# Fitting a minibinder to Escherichia coli YgcP

How can one small protein cover an oily patch and also satisfy the polar loop beside it? This site on YgcP, an uncharacterized protein from Escherichia coli, sets hydrophobic side chains next to charged groups and exposed backbone. An 89-residue minibinder meets it with its first and third helices. All structures and outcomes here come from computer predictions evaluated at the interface, not from measurements.

Target sequence: MPLLHLLRQNPVIAAVKDNASLQLAIDSECQFISVLYGNICTISNIVKKIKNAGKYAFIHVDLLEGASNKEVVIQFLKLVTEADGIISTKASMLKAARAEGFFCIHRLFIVDSISFHNIDKQVAQSNPDCIEILPGCMPKVLGWVTEKIRQPLIAGGLVCDEEDARNAINAGVVALSTTNTGVWTLAKKLL

Starting binder: SVERETAEDLLDMGENAFGIRMEPKELRKLVEAKRDAVLAKETDPAMKKRLRQLFAILLEMFAELAKALARRRRAAARSGGSGASSARN

Predicted starting complex, target first:
């Protein structure tokens, strides 16, 4: 199955910031885990734990300590991890990730009209598989973005309860990404 | 592959070195010695090129990680202070 299809069927991405939340995500019903922590020495074992649990792993490369802001880091991650995808705010990193065969998530913060109107330009540069929009708790903005772009949308950040999660789904996102363990319990209930 | 095995060995070396707070210069020397040994054994020119690139990026990333960990330790020392010492100004 294409990974996007699996994401649509499993729309809650557990975003984890430490080893404790990683273990909770592995023990949860979530099938996708986004790694928002680690360093160049530890990331391989973090991803291995996710893959050994039969789950899909995304690495947020911008947050990886010791990973220089150079595109060669993507080749390194491909060499030493079995990660399924890369999350970045930088189009150049995602272009490198696509070249290595990673699933690509372009993370965008929509904070004003300028950032909203620049989405097309940024997306053209990165050509991602999905776009993650932050904050994820503003369904009107999510709706505007789904009308503006053709890429599938992930609602990220500040998805704190069932109401937030359902509002995002109703606005047209294919998935949501959250650190909130209460929302992780909705993994099999939102569709 | 030789490249993946070499990378895994270097990551194990790095994790141990950072765990014991090895001096960055000492870690660099260990990585360079490993580089020299690995390149001496490899006969395929294309693989040698890939291994040189691997060692170059790992040396750079270990230096960056050392800086990041040092900054975090310094920040933690500041926030962990209970206001007992003003000598750190």

Each round makes one or more swaps in the incumbent, the best binder so far. Swaps carry forward only when the variant replaces it.

## 1. What comes of changing methionine 61 to phenylalanine and leucine 65 to lysine?

The pair is strongly disfavored by the calculation. In the incumbent's third helix, Met61 lies against target Ile40, Gly66 and Phe76, while Leu65 covers target Asn39, Ile40, Glu65 and Gly66. The variant has no reliable placement. A rigid ring or a charge could disturb this packing, but their effects cannot be separated.

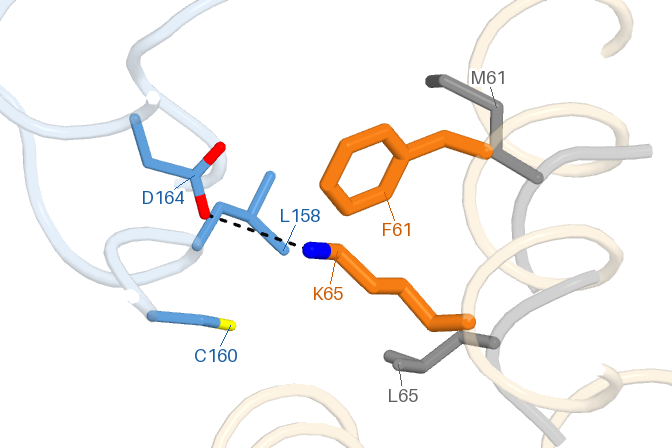
Methionine 61 to phenylalanine and leucine 65 to lysine, with the old binder overlaid on the new pose: old side chains gray, new ones orange, and target Leu158, Cys160 and Asp164 blue. The close-ups each come from a single predicted structure, whose polar contacts are dashed; the text follows the consensus of the predictions, so the two can differ.

## 2. How does alanine 68 to isoleucine fare?

It is predicted to be highly deleterious. Binder Ala68, on the third helix, only grazes target Glu65, whereas isoleucine rests against it. New contacts also appear elsewhere, including a hydrogen bond from binder Arg4 to the backbone of target Leu79. These gains do not explain the result.

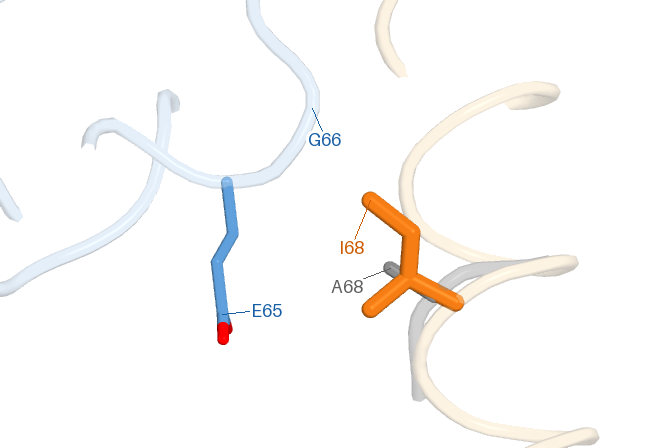
Alanine 68 to isoleucine, with target Glu65 and Gly66.

## 3. What does glutamate 3 to leucine do?

The swap is predicted to be neutral. Either side chain at this first-helix position contacts target Leu79, suggesting that a fully hydrophobic partner offers little extra. Elsewhere, binder Arg4 gains a hydrogen bond to that leucine's backbone, while binder Glu60 loses its salt bridge to target Lys70.

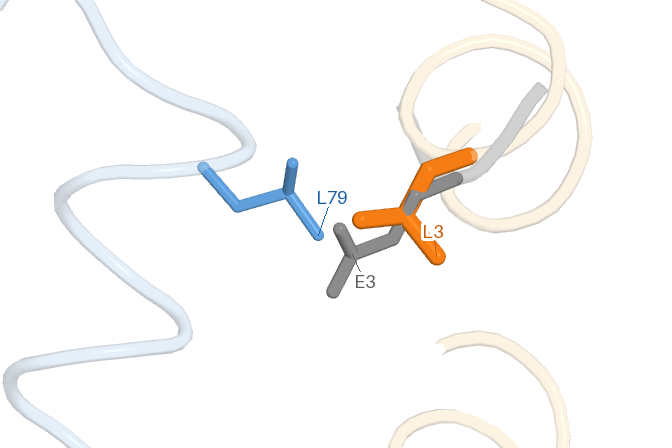
Glutamate 3 to leucine, with target Leu79.

## 4. What if glutamate 3 to leucine joins leucine 58 to phenylalanine and methionine 61 to phenylalanine?

The calculation heavily disfavors the combination, and the binder's position becomes uncertain. Binder Leu58 and Met61 both meet target Phe76 in the incumbent, so added rings may crowd it. Since the position 3 swap is neutral alone, suspicion falls on one or both phenylalanines.

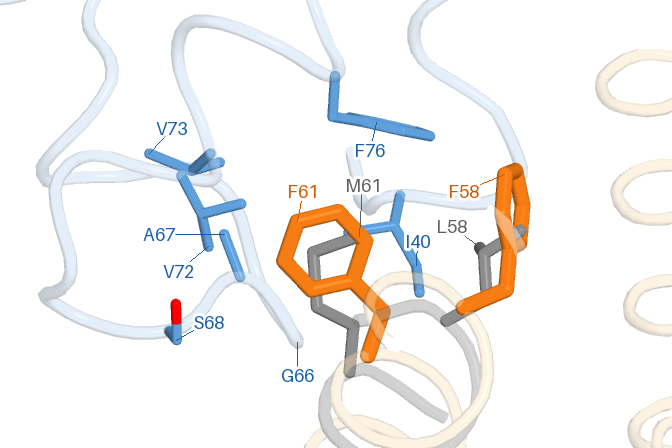
Leucine 58 to phenylalanine and methionine 61 to phenylalanine, with target residues including Ile40, Val72 and Phe76.

## 5. How is leucine 11 to tyrosine received?

Tyrosine is predicted to be severely deleterious. Binder Leu11 reaches from the first helix to target Phe76 and Val80, and the variant yields no trustworthy complex. This nonpolar spot may lack room for the ring or a partner for its hydroxyl.

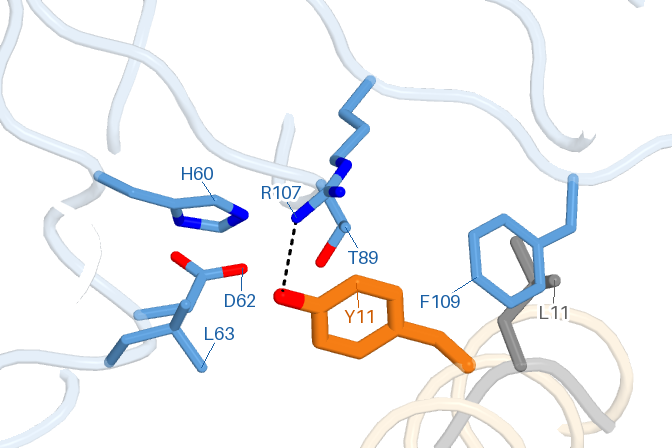
Leucine 11 to tyrosine, with the old binder overlaid on the new pose and target residues including His60, Asp62 and Phe109.

## 6. What follows from glutamate 60 to serine with phenylalanine 62 to valine?

Together they are strongly disfavored by the calculation, with no dependable pose. Serine cannot reproduce the salt bridge from binder Glu60 to target Lys70, and valine offers less surface than binder Phe62 presents to target Ile40 and Cys41. Either change could contribute.

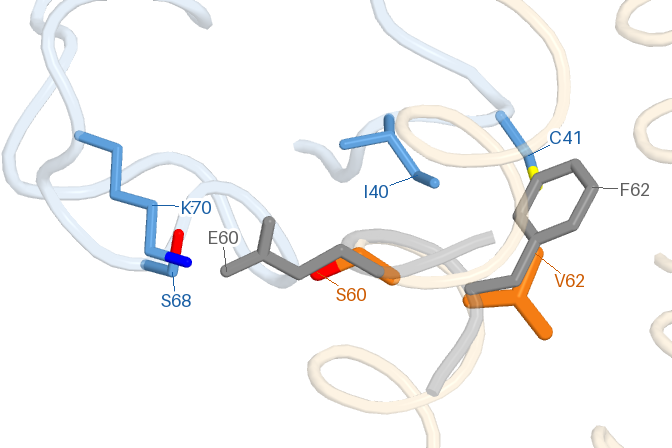
Glutamate 60 to serine and phenylalanine 62 to valine, with target Ile40, Cys41, Ser68 and Lys70.

## 7. How about glutamate 60 to serine with methionine 61 to tyrosine?

The predicted effect is large and deleterious. No convincing arrangement emerges. The binder gives up the charge facing target Lys70 and puts a polar ring where flexible methionine fits among target Ile40, Gly66 and Phe76. Poor tolerance of rings there would match rounds 1 and 4, though none of these variants isolates it.

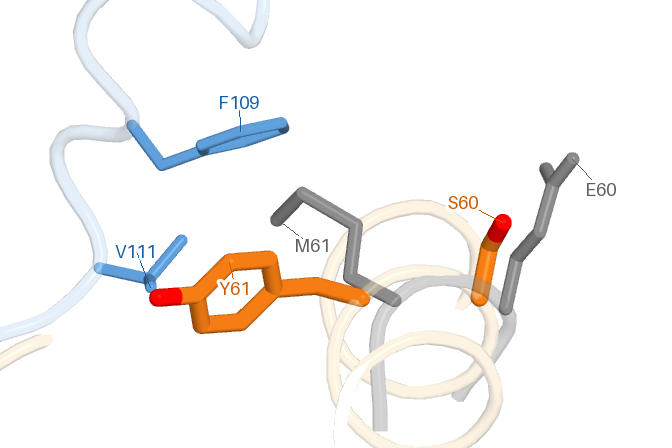
Glutamate 60 to serine and methionine 61 to tyrosine, with the old binder overlaid on the new pose and target Phe109 and Val111.

## 8. What is the effect of leucine 65 to phenylalanine?

This swap is disfavored by the calculation. The ring keeps leucine's target neighbors and adds Cys41, but binder Glu3 leaves target Leu79 and binder Glu60 loses its salt bridge to target Lys70. The extra bulk may shift the binder, at a cost that a new salt bridge from binder Glu8 to target Lys48 does not repay.

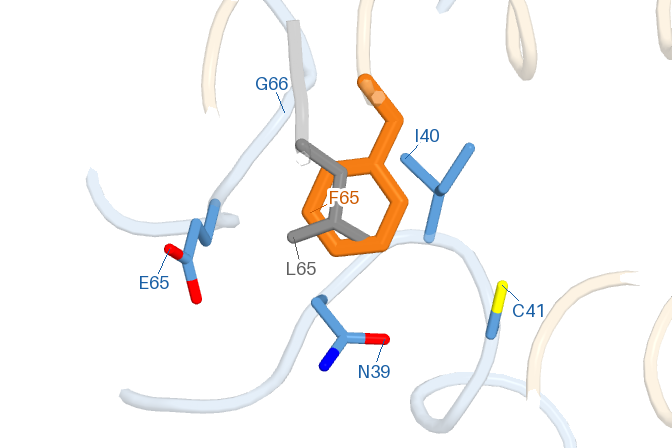
Leucine 65 to phenylalanine, with target Asn39, Ile40, Cys41, Glu65 and Gly66.

## 9. What comes of glutamate 8 to phenylalanine, glutamate 15 to lysine and glutamate 64 to asparagine?

The trio is strongly favored by the calculation and becomes the incumbent. Binder Glu8 has no steady partner, whereas Phe8 lays a hydrophobic ring against target Val80. Binder Lys15 settles against target Cys41, which glutamate only brushes. Binder Asn64 keeps the contact with target Gly66 and adds a hydrogen bond to its backbone, a role that suits an amide able to both donate and accept.

Binder Arg4 and Ala7 also close on target Leu79, the arginine hydrogen-bonding to its backbone. Broader hydrophobic coverage and better polar pairing plausibly both help, but no single swap can take the credit.

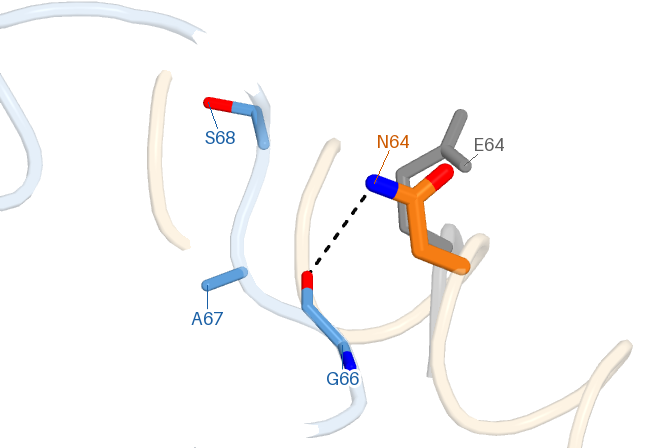
Glutamate 64 to asparagine, with target Gly66, Ala67 and Ser68.

## 10. How do glutamate 3 to tyrosine and phenylalanine 62 to leucine fare?

They are predicted to be deleterious. Binder Tyr3 still meets target Leu79, while binder Leu62 retains target Ile40 but loses Cys41. The first helix also gives up some contacts, including Arg4's hydrogen bond to target Leu79, so the cost could arise on either helix.

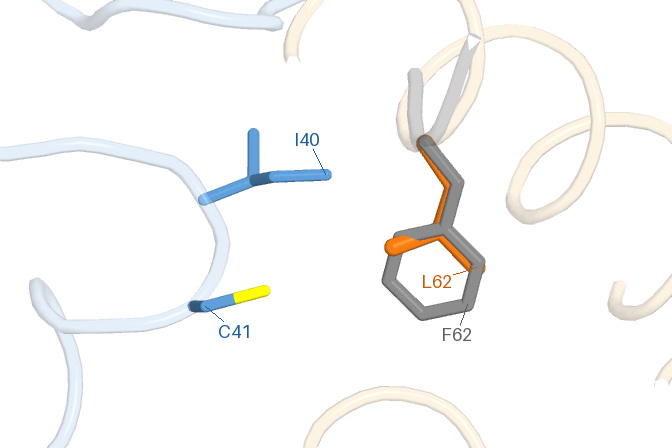
Phenylalanine 62 to leucine, with target Ile40 and Cys41.

## 11. What happens with methionine 61 to valine and phenylalanine 62 to methionine?

The calculation disfavors them by a wide margin. Binder Met61 spans target Ile40, Gly66, Ala67 and Phe76, but valine reaches only Ile40. Binder Met62 merely skims target Cys41, and the hydrogen bonds from binder Arg4 and Asn64 to the target backbone disappear. Valine is probably too short to bridge the site, although both swaps reduce packing.

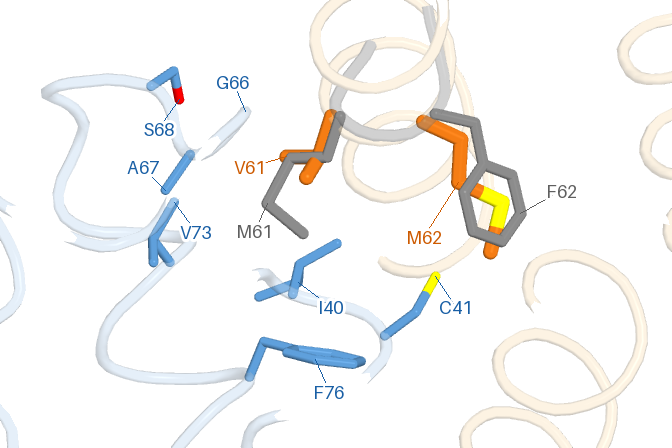
Methionine 61 to valine and phenylalanine 62 to methionine, with target residues including Ile40, Cys41, Gly66 and Phe76.

## 12. What about glutamate 3 to methionine, lysine 15 to serine and leucine 65 to arginine?

This set is predicted to be highly deleterious, and the binder cannot be placed with confidence. In the incumbent, these positions respectively touch target Leu79, Cys41 and the patch around Ile40. Serine may fall short of its partner, and arginine may bury a charge, but neither effect is isolated.

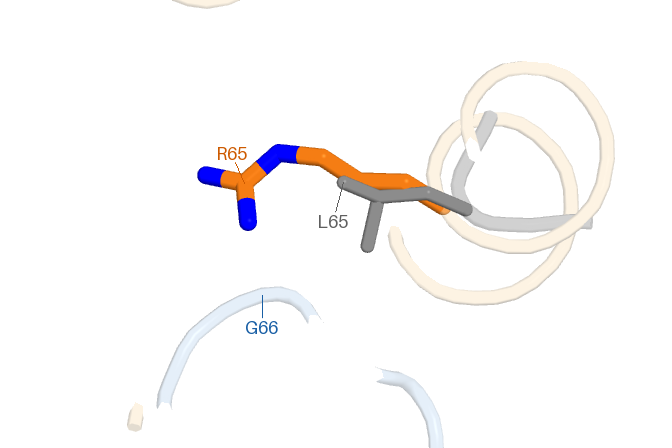
Leucine 65 to arginine, with the old binder overlaid on the new pose and target Gly66.

## 13. What does alanine 68 to valine do?

Valine is predicted to be slightly beneficial and joins the incumbent. It turns alanine's glancing touch on target Glu65 into steady packing, perhaps against the glutamate's carbon chain. Isoleucine makes the same contact in round 2, in a different background, so that contact alone cannot explain both outcomes.

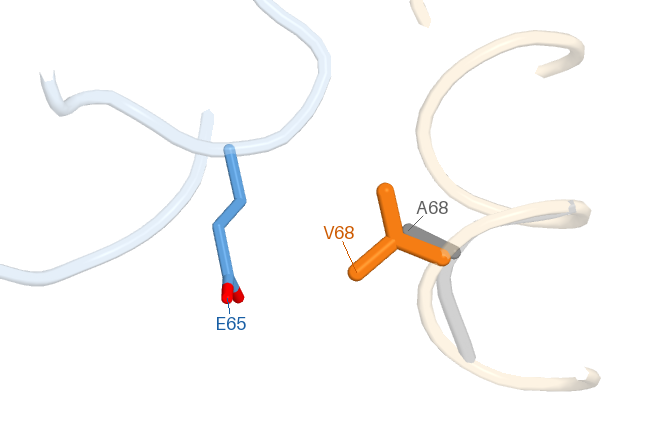
Alanine 68 to valine, with target Glu65.

## 14. What follows from leucine 58 to methionine with valine 68 to isoleucine?

The calculation is indifferent, so the incumbent stays. Binder Met58 maintains contact with target Phe76, as does binder Ile68 with target Glu65; both swaps preserve hydrophobic character. Isoleucine's poor showing in round 2 therefore seems to depend on the surrounding sequence rather than on a simple size limit.

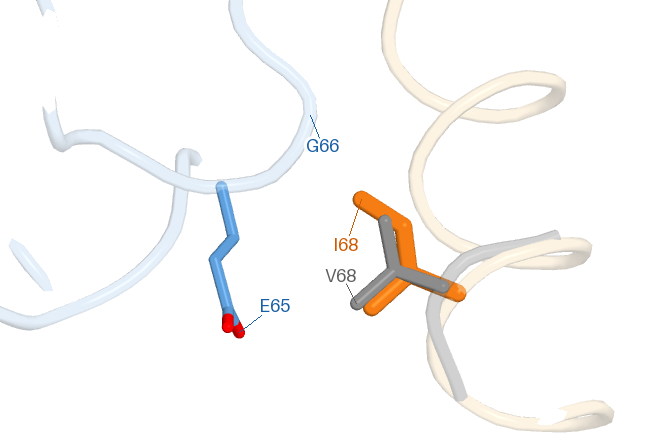
Valine 68 to isoleucine, with target Glu65 and Gly66.

## 15. How do glutamate 3 to aspartate, leucine 11 to valine and leucine 65 to arginine fare?

They are sharply disfavored by the calculation, leaving no credible pose. The swaps shorten the binder side chains facing target Leu79, Phe76 and Val80, and put a charge by target Asn39 and Glu65. As in rounds 1 and 12, a positive residue at binder position 65 accompanies a large setback despite the nearby glutamate, though always alongside other swaps.

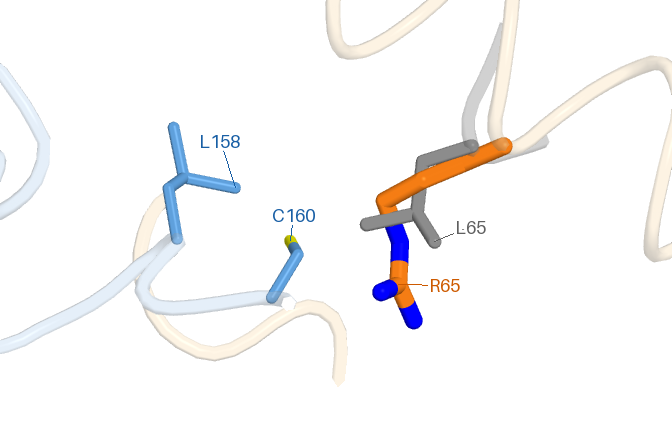
Leucine 65 to arginine, with the old binder overlaid on the new pose and target Leu158 and Cys160.

## 16. What is the effect of arginine 4 to tyrosine?

A strongly deleterious effect is predicted. Binder Arg4 both leans on target Leu79 and hydrogen-bonds to its backbone; tyrosine keeps only the packing. Binder Lys15 also loses target Cys41. New packing elsewhere does not compensate, suggesting that arginine's long, flexible hydrogen-bond donor matters here.

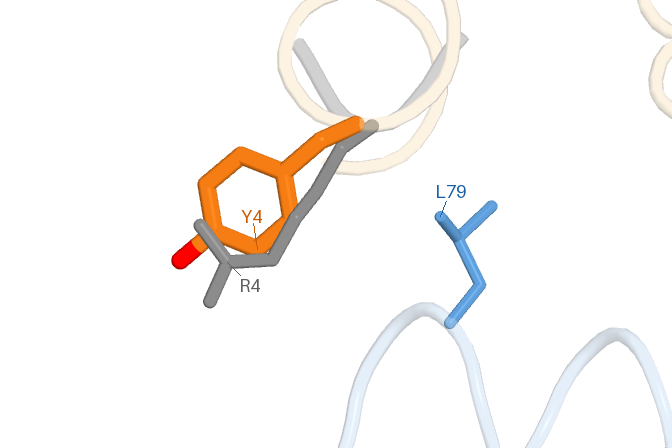
Arginine 4 to tyrosine, with target Leu79.

## 17. What happens with leucine 11 to isoleucine and isoleucine 57 to leucine?

The pair is slightly favored by the calculation, and both swaps carry forward. Binder Ile11 keeps target Phe76 and Val80 while adding Cys41. On the third helix, Leu57 keeps target Val72 and adds Phe76. Moving a branch point preserves size and hydrophobicity, so the shared gain probably reflects a closer fit.

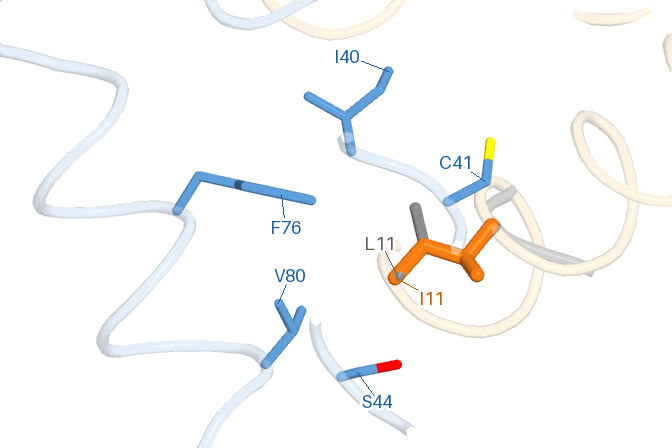
Leucine 11 to isoleucine, with target Ile40, Cys41, Ser44, Phe76 and Val80.

## 18. How is phenylalanine 62 to methionine received?

It is predicted to be neutral, and the incumbent keeps phenylalanine. The ring contacts target Ile40 and Cys41, whereas methionine scarcely reaches Ile40. Binder Leu65 picks up target Cys41, which may compensate. This tolerance points toward the valine as the main problem in round 11, although the backgrounds differ.

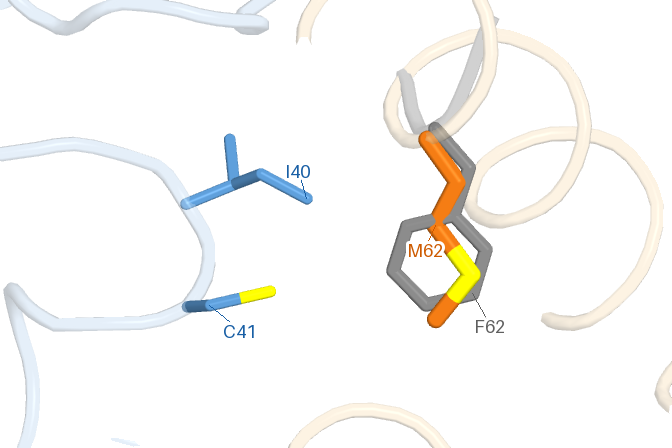
Phenylalanine 62 to methionine, with target Ile40 and Cys41.

## What this target wants from a binder

The best design overall comes from round 17 and is strongly favored over the start by the calculation. It carries glutamate 8 to phenylalanine, leucine 11 to isoleucine, glutamate 15 to lysine, isoleucine 57 to leucine, glutamate 64 to asparagine and alanine 68 to valine.

Final binder: SVERETAFDLIDMGKNAFGIRMEPKELRKLVEAKRDAVLAKETDPAMKKRLRQLFALLLEMFANLAKVLARRRRAAARSGGSGASSARN

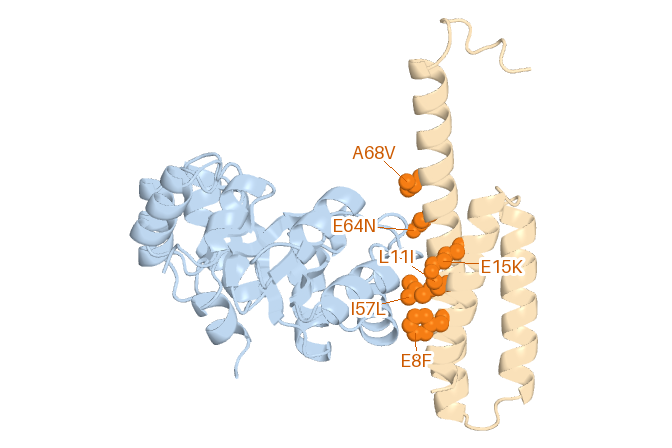
The whole final complex, with the target pale blue, the binder pale orange and side chains that differ from the start as orange spheres.

The predictions favor a largely aliphatic center, with binder Ile11, Leu57, Leu58, Met61 and Leu65 covering the surface around target Ile40 and Phe76. Position 61 appears to need length and flexibility. Around that center, binder Phe8 covers target Val80, binder Lys15, Phe18 and Phe62 meet target Cys41, and binder Val68 rests on target Glu65. Binder position 3 tolerates leucine, and position 62 methionine.

At the rim, the predictions favor specific polar partners: binder Arg4 and Asn64 for the backbone of target Leu79 and Gly66, and binder Glu60 and Arg72 for the charges of target Lys70 and Glu65.

They argue against tyrosine at binder position 4 or 11 and phenylalanine at 65, while isoleucine at 68 is risky in some backgrounds. On the weaker evidence of combined swaps, they also discourage serine at 60, a ring or valine at 61, and a positive charge at 65.